An arginine juts from a helix of the target, an anti-sigma factor antagonist from Nocardia, offering a positive charge beside a patch of hydrophobic side chains. The binder is a nanobody. All structures and binding outcomes here are computed, and none has been measured.

Target, possibly one domain of the protein: MNNRPDETRSPAADDPAADLCRRLDAVSESAGQVIVLHARGEIDAYTLPRWRSLLESAVPESAEGGHLVVDLDEVTFLSVRAVMVLTDLAQHLDRRGIGMHLADGRAATTIARVIDLAGMTEWISIHRDVATALAATAGPRSDT

Starting nanobody, numbered sequentially: EVQLVESGGGLVQAGGSLRLSCVASGIDIGDDELAWYRQPPGNERDWVATIYEEYTYYADSVKGRFTVSRDNAKNTLYLQMNSLEPEDTATYYCWDEETSIWGQGTLVTVSS

The two are predicted to dock like this:
Amino acid sequence: MNNRPDETRSPAADDPAADLCRRLDAVSESAGQVIVLHARGEIDAYTLPRWRSLLESAVPESAEGGHLVVDLDEVTFLSVRAVMVLTDLAQHLDRRGIGMHLADGRAATTIARVIDLAGMTEWISIHRDVATALAATAGPRSDT
Amino acid sequence: EVQLVESGGGLVQAGGSLRLSCVASGIDIGDDELAWYRQPPGNERDWVATIYEEYTYYADSVKGRFTVSRDNAKNTLYLQMNSLEPEDTATYYCWDEETSIWGQGTLVTVSS
Repeated sequence: MNNRPDETRSPAADDPAADLCRRLDAVSESAGQVIVLHARGEIDAYTLPRWRSLLESAVPESAEGGHLVVDLDEVTFLSVRAVMVLTDLAQHLDRRGIGMHLADGRAATTIARVIDLAGMTEWISIHRDVATALAATAGPRSDT
Repeated sequence: EVQLVESGGGLVQAGGSLRLSCVASGIDIGDDELAWYRQPPGNERDWVATIYEEYTYYADSVKGRFTVSRDNAKNTLYLQMNSLEPEDTATYYCWDEETSIWGQGTLVTVSS
């Protein structure tokens, strides 16, 4: 039986877990108290559970303080719902003293609009690229 | 056989108005996140507007001129485009986030 066509826009998929990995994947790296998560692919209702899982895995539960940089440059599509997952995580991380930064080389117009309307500009910084985001982690930041 | 079908495109003079429709079949769009994108000739597909629950979001280039809305009884997403400019010339696509399905597009040409 094929996957529901309205969920994937794919032809038939025999292994839903493999299909999710093709649609959305990420690689994390860390240096000191900075974690950079490099995402690629599509973030929508179909991949949303994977999005949550990738984000949860990127920051260890024991981590306090520091920064998470989410690199969205290779994300080809990002829904409002996917941005709301980031805003929820940002509030959680803020309580642990971890600052969230987003890097989006496509000018971040959609992301910035959602974050502004959600009132989240105090918890999420938006940058044109990872290098700019990393520079911001080295500058002054409130110890929250 | 889930489909999104756009209509309402055409040729219009600058300053004019058009209303685009996107009719969904095979799904109930309900409270889905729905969006309009456009692809100008020779360019990448750009975000235009999104509706999610009671909230609407717009790209800076269209804010104040375009209005996104939906009619759940007709299972239809709309884009009202006013004060059209030549830079609005593009193929307009609707998109349903829940299904990740795109429509086939409808061409809007705005002449000077």

That arginine is the target's Arg81, initially paired with the binder's Glu97 and Glu98 in CDR3. The binder's Glu33, in CDR1, hydrogen-bonds to the backbone of target Val80 and Arg81, while CDR2 covers the hydrophobic patch. Every edit is in the binder, and each mutant is made from the reference, the best design so far.

For p.Tyr57Leu with p.Glu98Asp, the predicted binding outlook is positive. In CDR2, Tyr57 lies on the target's Val80, Val114 and Leu117, whereas leucine rests on Arg113 and Val114. Asp98 keeps the salt bridge to Arg81. The pose shifts: binder Tyr55 reaches Leu117 and Tyr52 hydrogen-bonds to Arg81, while framework contacts with the target's Phe77 and Thr110 are lost. Neither edit can be credited alone, and both enter the reference.

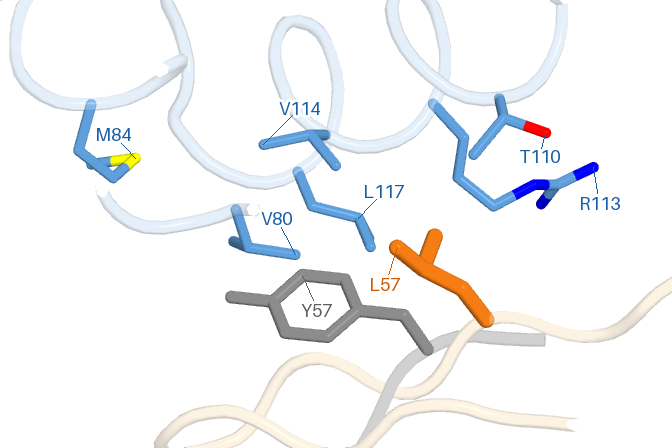
The p.Tyr57Leu site near Val80, Arg113, Val114 and Leu117, with the old side chain gray, the new one orange and target residues blue. Throughout, dashed lines are the polar contacts of just the one model drawn; a bond that most other predictions lack is treated as absent in the text.

The mutant carrying p.Glu97Tyr and p.Ser100Asp is predicted to fall far short of the reference. Glu97 sits near the like charge of target Asp44, touches Ala45, Phe77 and Ser79, and hydrogen-bonds to the Ala45 backbone; Ser100 bonds to target Arg9. No reliable pose emerges. Tyrosine may be too large here, or the new aspartate unwelcome.

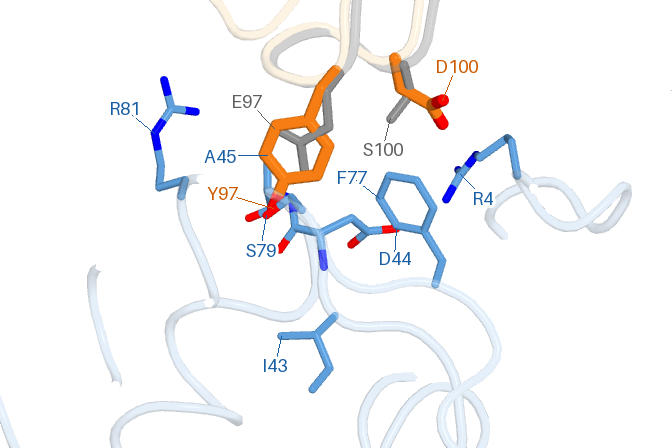
The p.Glu97Tyr and p.Ser100Asp edits, overlaid on the reference pose near Asp44, Ala45 and Phe77.

The p.Leu57Phe, p.Ser100Gly mutant binds about as well as the reference in the model. Phenylalanine extends over the target's Val80 and Leu117, but glycine gives up the bond to Arg9, and binder Tyr52 loses its bond to Arg81. Gains and losses may cancel, and the reference stands.

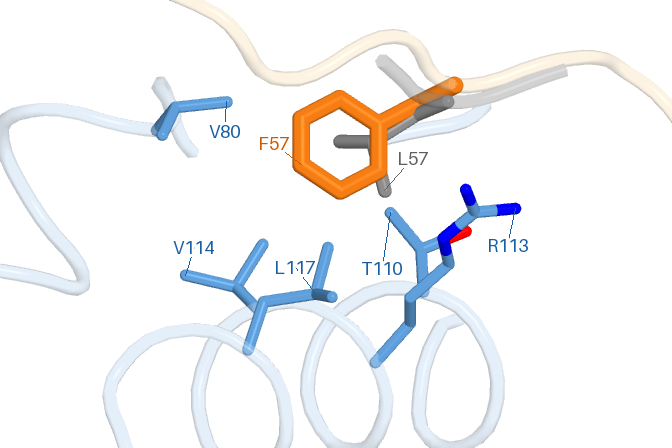
The p.Leu57Phe site with Val80, Arg113, Val114 and Leu117.

Together, p.Tyr55Glu, p.Leu57Val and p.Asp98Gly sharply decrease predicted affinity. Tyr55 normally covers the target's Met84, Leu117 and Ala118, a poor setting for a carboxylate. Valine shortens the reach of position 57, and glycine cannot pair with Arg81. Any of these could explain why the model finds no convincing complex.

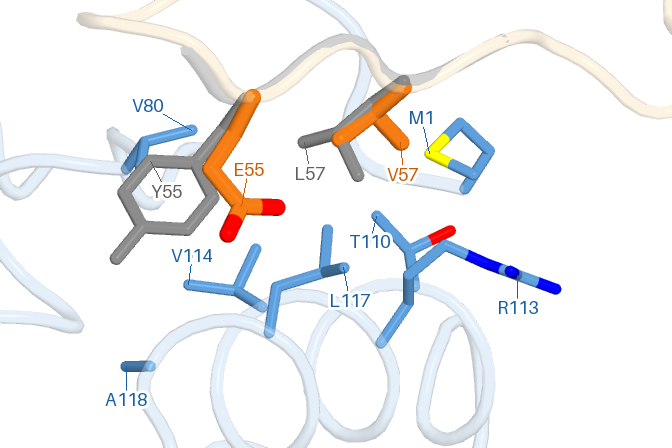
The p.Leu57Val and p.Tyr55Glu edits, overlaid on the reference pose near Val114, Leu117 and Ala118.

With p.Tyr55Arg and p.Leu57Pro, the computed outlook is strongly negative. Arginine brings charge to the same nonpolar patch, and proline may distort the CDR2 backbone where leucine meets the target's Arg113 and Val114. The docking becomes uncertain.

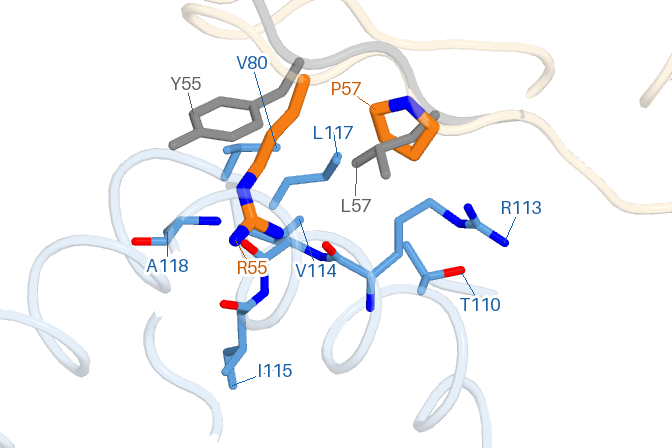
The p.Leu57Pro and p.Tyr55Arg edits, overlaid on the reference pose near Arg113, Val114 and Leu117.

A binder bearing p.Tyr52Glu and p.Leu57Glu is expected to underperform the reference by a wide margin. Tyr52 lies against the target's Val80 and Arg81, and Leu57 against Arg113 and Val114. Each glutamate thus has an arginine nearby, yet no dependable pose results. Covering the valines probably matters more than matching the charges.

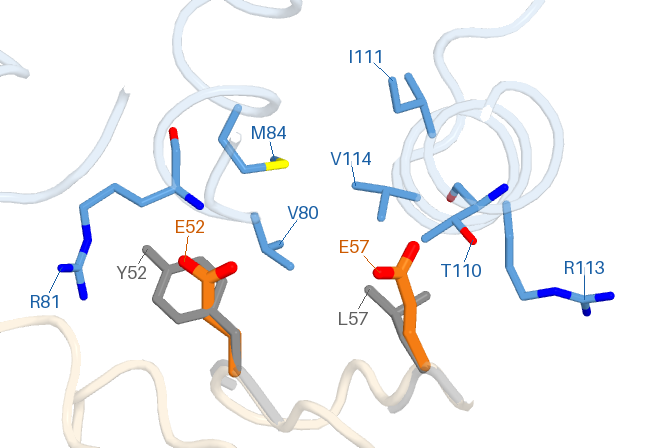
The p.Leu57Glu and p.Tyr52Glu edits, overlaid on the reference pose near Val80, Arg81, Arg113 and Val114.

The p.Asp32Asn, p.Tyr55Asn mutant is a much weaker binder by prediction. Asp32, in CDR1, only grazes the target's Arg81, so the likelier cause is a small polar amide replacing the ring over Met84 and Leu117. The edits are not separated, however, and the mutant's placement is unresolved.

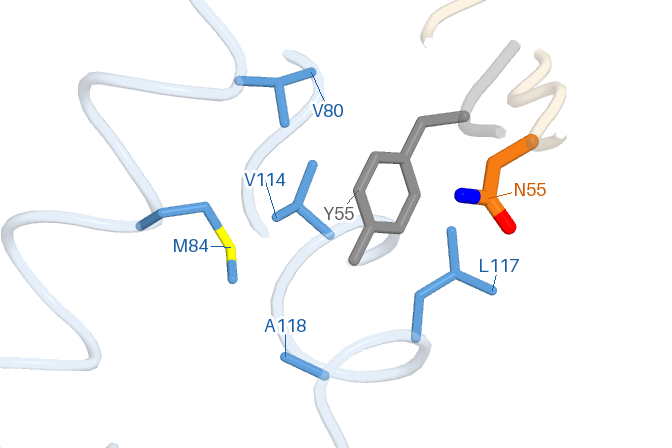
The p.Tyr55Asn site with Met84, Leu117 and Ala118.

Combining p.Tyr55Val, p.Glu97Lys and p.Asp98Lys greatly lowers modelled affinity. Valine offers less surface to the hydrophobic patch, and the lysines bring positive charge toward the target's Arg81, removing Asp98's salt bridge. Repulsion plausibly accounts for the lack of a settled pose, so valine itself cannot be judged.

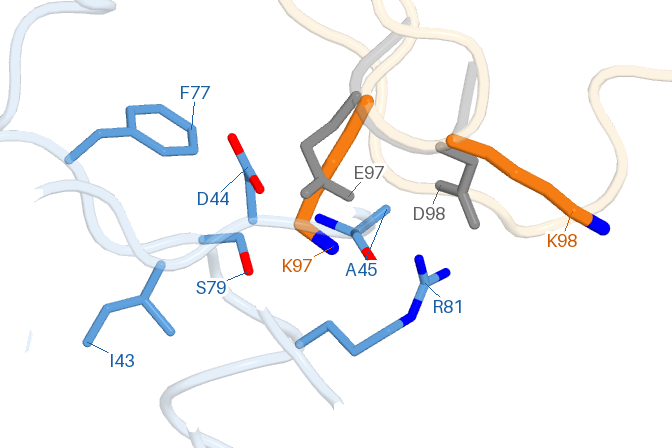
The p.Glu97Lys and p.Asp98Lys edits, overlaid on the reference pose near Asp44 and Arg81.

For p.Thr50Trp alone, the predicted outlook is very poor. Thr50, in CDR2, just brushes the target's Val80, and with tryptophan there the model cannot place the binder with confidence. A light contact evidently need not mean room for an indole.

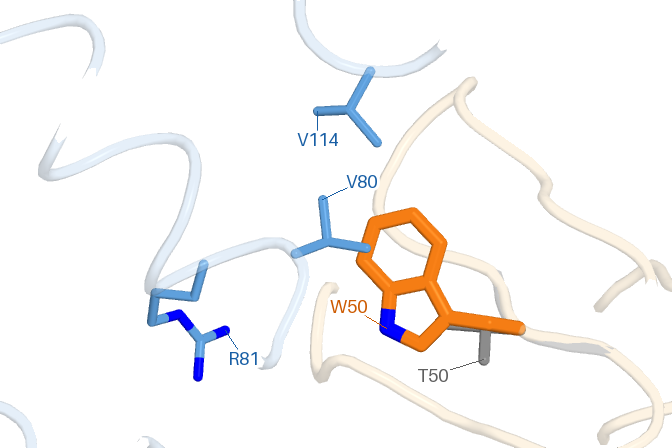
The p.Thr50Trp edit, overlaid on the reference pose near Val80, Arg81 and Val114.

The mutant with p.Tyr52Asp, p.Tyr55Phe and p.Asp98Glu trails the reference badly in computed binding. Phe55 keeps an aromatic ring and Glu98 restores the starting residue. Suspicion for the loss of a credible pose therefore falls on Asp52, which, like glutamate earlier, puts an acid where a ring covered the target's Val80.

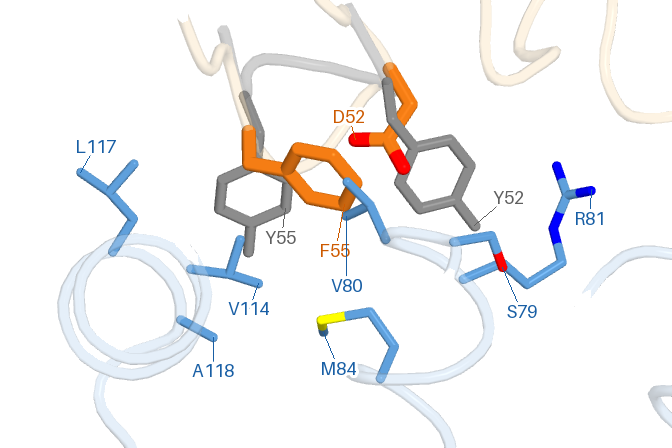
The p.Tyr55Phe and p.Tyr52Asp edits, overlaid on the reference pose near Val80, Arg81, Met84 and Leu117.

The p.Tyr55Ile mutant is predicted to be a stronger binder than the reference. Where tyrosine spans the target's Met84, Leu117 and Ala118, isoleucine settles against Val80 and Leu117, and binder Asp98 gains contact with Ala45. A compact, branched hydrocarbon seems to fit this patch better than the ring. The gain belongs to this single edit, which is carried forward.

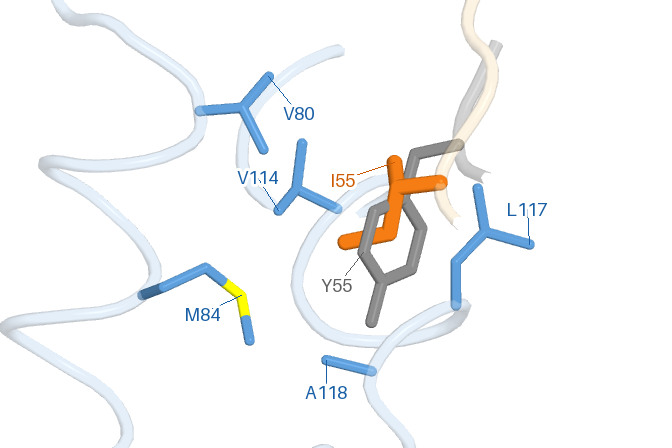
The p.Tyr55Ile site with Val80, Met84, Leu117 and Ala118.

Introducing p.Tyr52Phe and p.Ser100Asn increases predicted affinity. Phenylalanine retains tyrosine's contacts with the target's Val80, Arg81 and Met84 without the hydrogen bond to Arg81, so that bond appears dispensable. Asn100, like the serine in this reference, only skims the target's N-terminal segment. The contacts do not explain the gain, but both edits are kept.

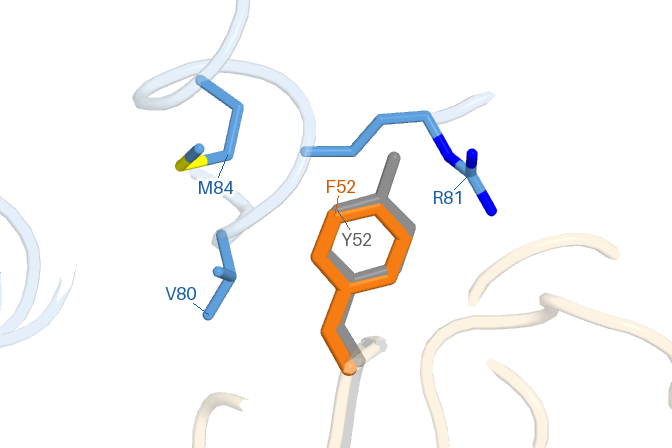
The p.Tyr52Phe site with Val80, Arg81 and Met84.

For p.Phe52Leu, p.Leu57Ile and p.Glu97His together, the modelled outlook is favorable. Leu52 holds the target's Val80 and Arg81 but releases Met84, while Ile57 adds Met1 and Val80 to its neighbors. His97 preserves the bond to the Ala45 backbone, adds contact with Ala45 and Arg81, and removes the negative charge beside Asp44. Relief of that repulsion may help, though no edit is isolated. This mutant becomes the reference.

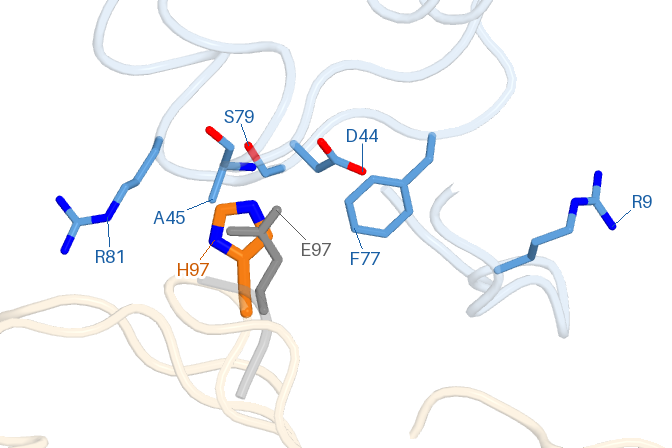
The p.Glu97His site with Asp44, Ala45, Phe77, Ser79 and Arg81.

Carrying p.Asp32Asn, p.Ile55Ala and p.Trp95Val, the binder is expected to perform far below the reference. Ile55 by now touches the target's Val80, Met84, Val114 and Leu117, and Trp95 in CDR3 rests on Arg4 and Phe77. Shrinking both probably strips away too much packing, and no trustworthy pose remains. The share owed to Asn32 is again unknown.

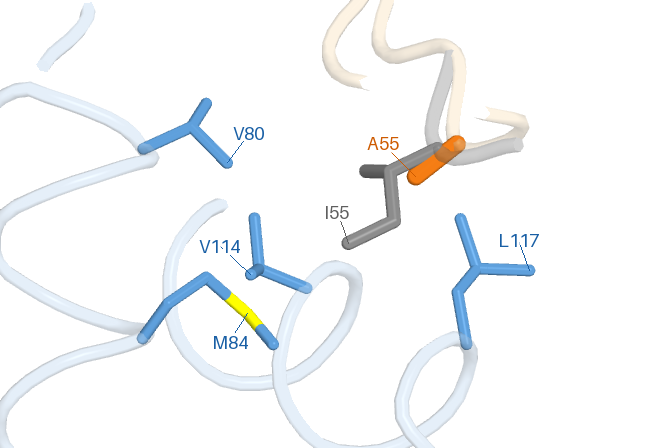
The p.Ile55Ala edit, overlaid on the reference pose near Val80, Met84, Val114 and Leu117.

The p.Leu52Met mutant is computed to bind far more weakly than the reference. Leucine sits on the target's Val80 and Arg81, whereas methionine yields no assured docking. Since tyrosine, phenylalanine and leucine all serve here, a flexible, unbranched chain may fill the space poorly, but the contacts do not account for so large a drop.

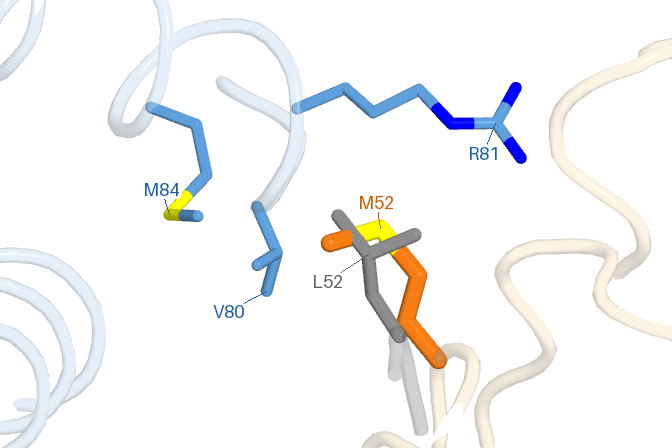
The p.Leu52Met site with Val80, Arg81 and Met84.

The best design is therefore the standing reference, which differs from the start by p.Tyr52Leu, p.Tyr55Ile, p.Tyr57Ile, p.Glu97His, p.Glu98Asp and p.Ser100Asn. Its interface is modelled with confidence, and its predicted binding is far better than that of the starting nanobody.

Final sequence: EVQLVESGGGLVQAGGSLRLSCVASGIDIGDDELAWYRQPPGNERDWVATILEEITIYADSVKGRFTVSRDNAKNTLYLQMNSLEPEDTATYYCWDHDTNIWGQGTLVTVSS

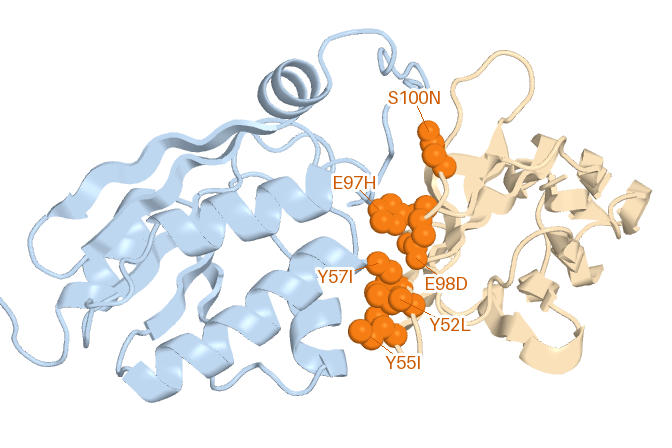
The final complex, with the target pale blue, the binder pale orange and the side chains that differ from the start as orange spheres.

Against this target, the predictions favor a hydrophobic CDR2, with binder Leu52, Ile55 and Ile57 gathered around the target's Val80 and extending to Met84, Val114 and Leu117. Isoleucine at 55 has the most direct support. In CDR3 they favor an acid at 98 facing Arg81 and, as part of a combined change, histidine at 97 beside Asp44. Binder Trp95 on Phe77 and the bonds from Glu33 to the target backbone persist from the start. The predictions disfavor tryptophan at 50 and methionine at 52, each tested alone. On evidence from combined edits, they also argue against charged or small polar residues on the hydrophobic patch, lysines near Arg81, and trimming positions 55 and 95 together.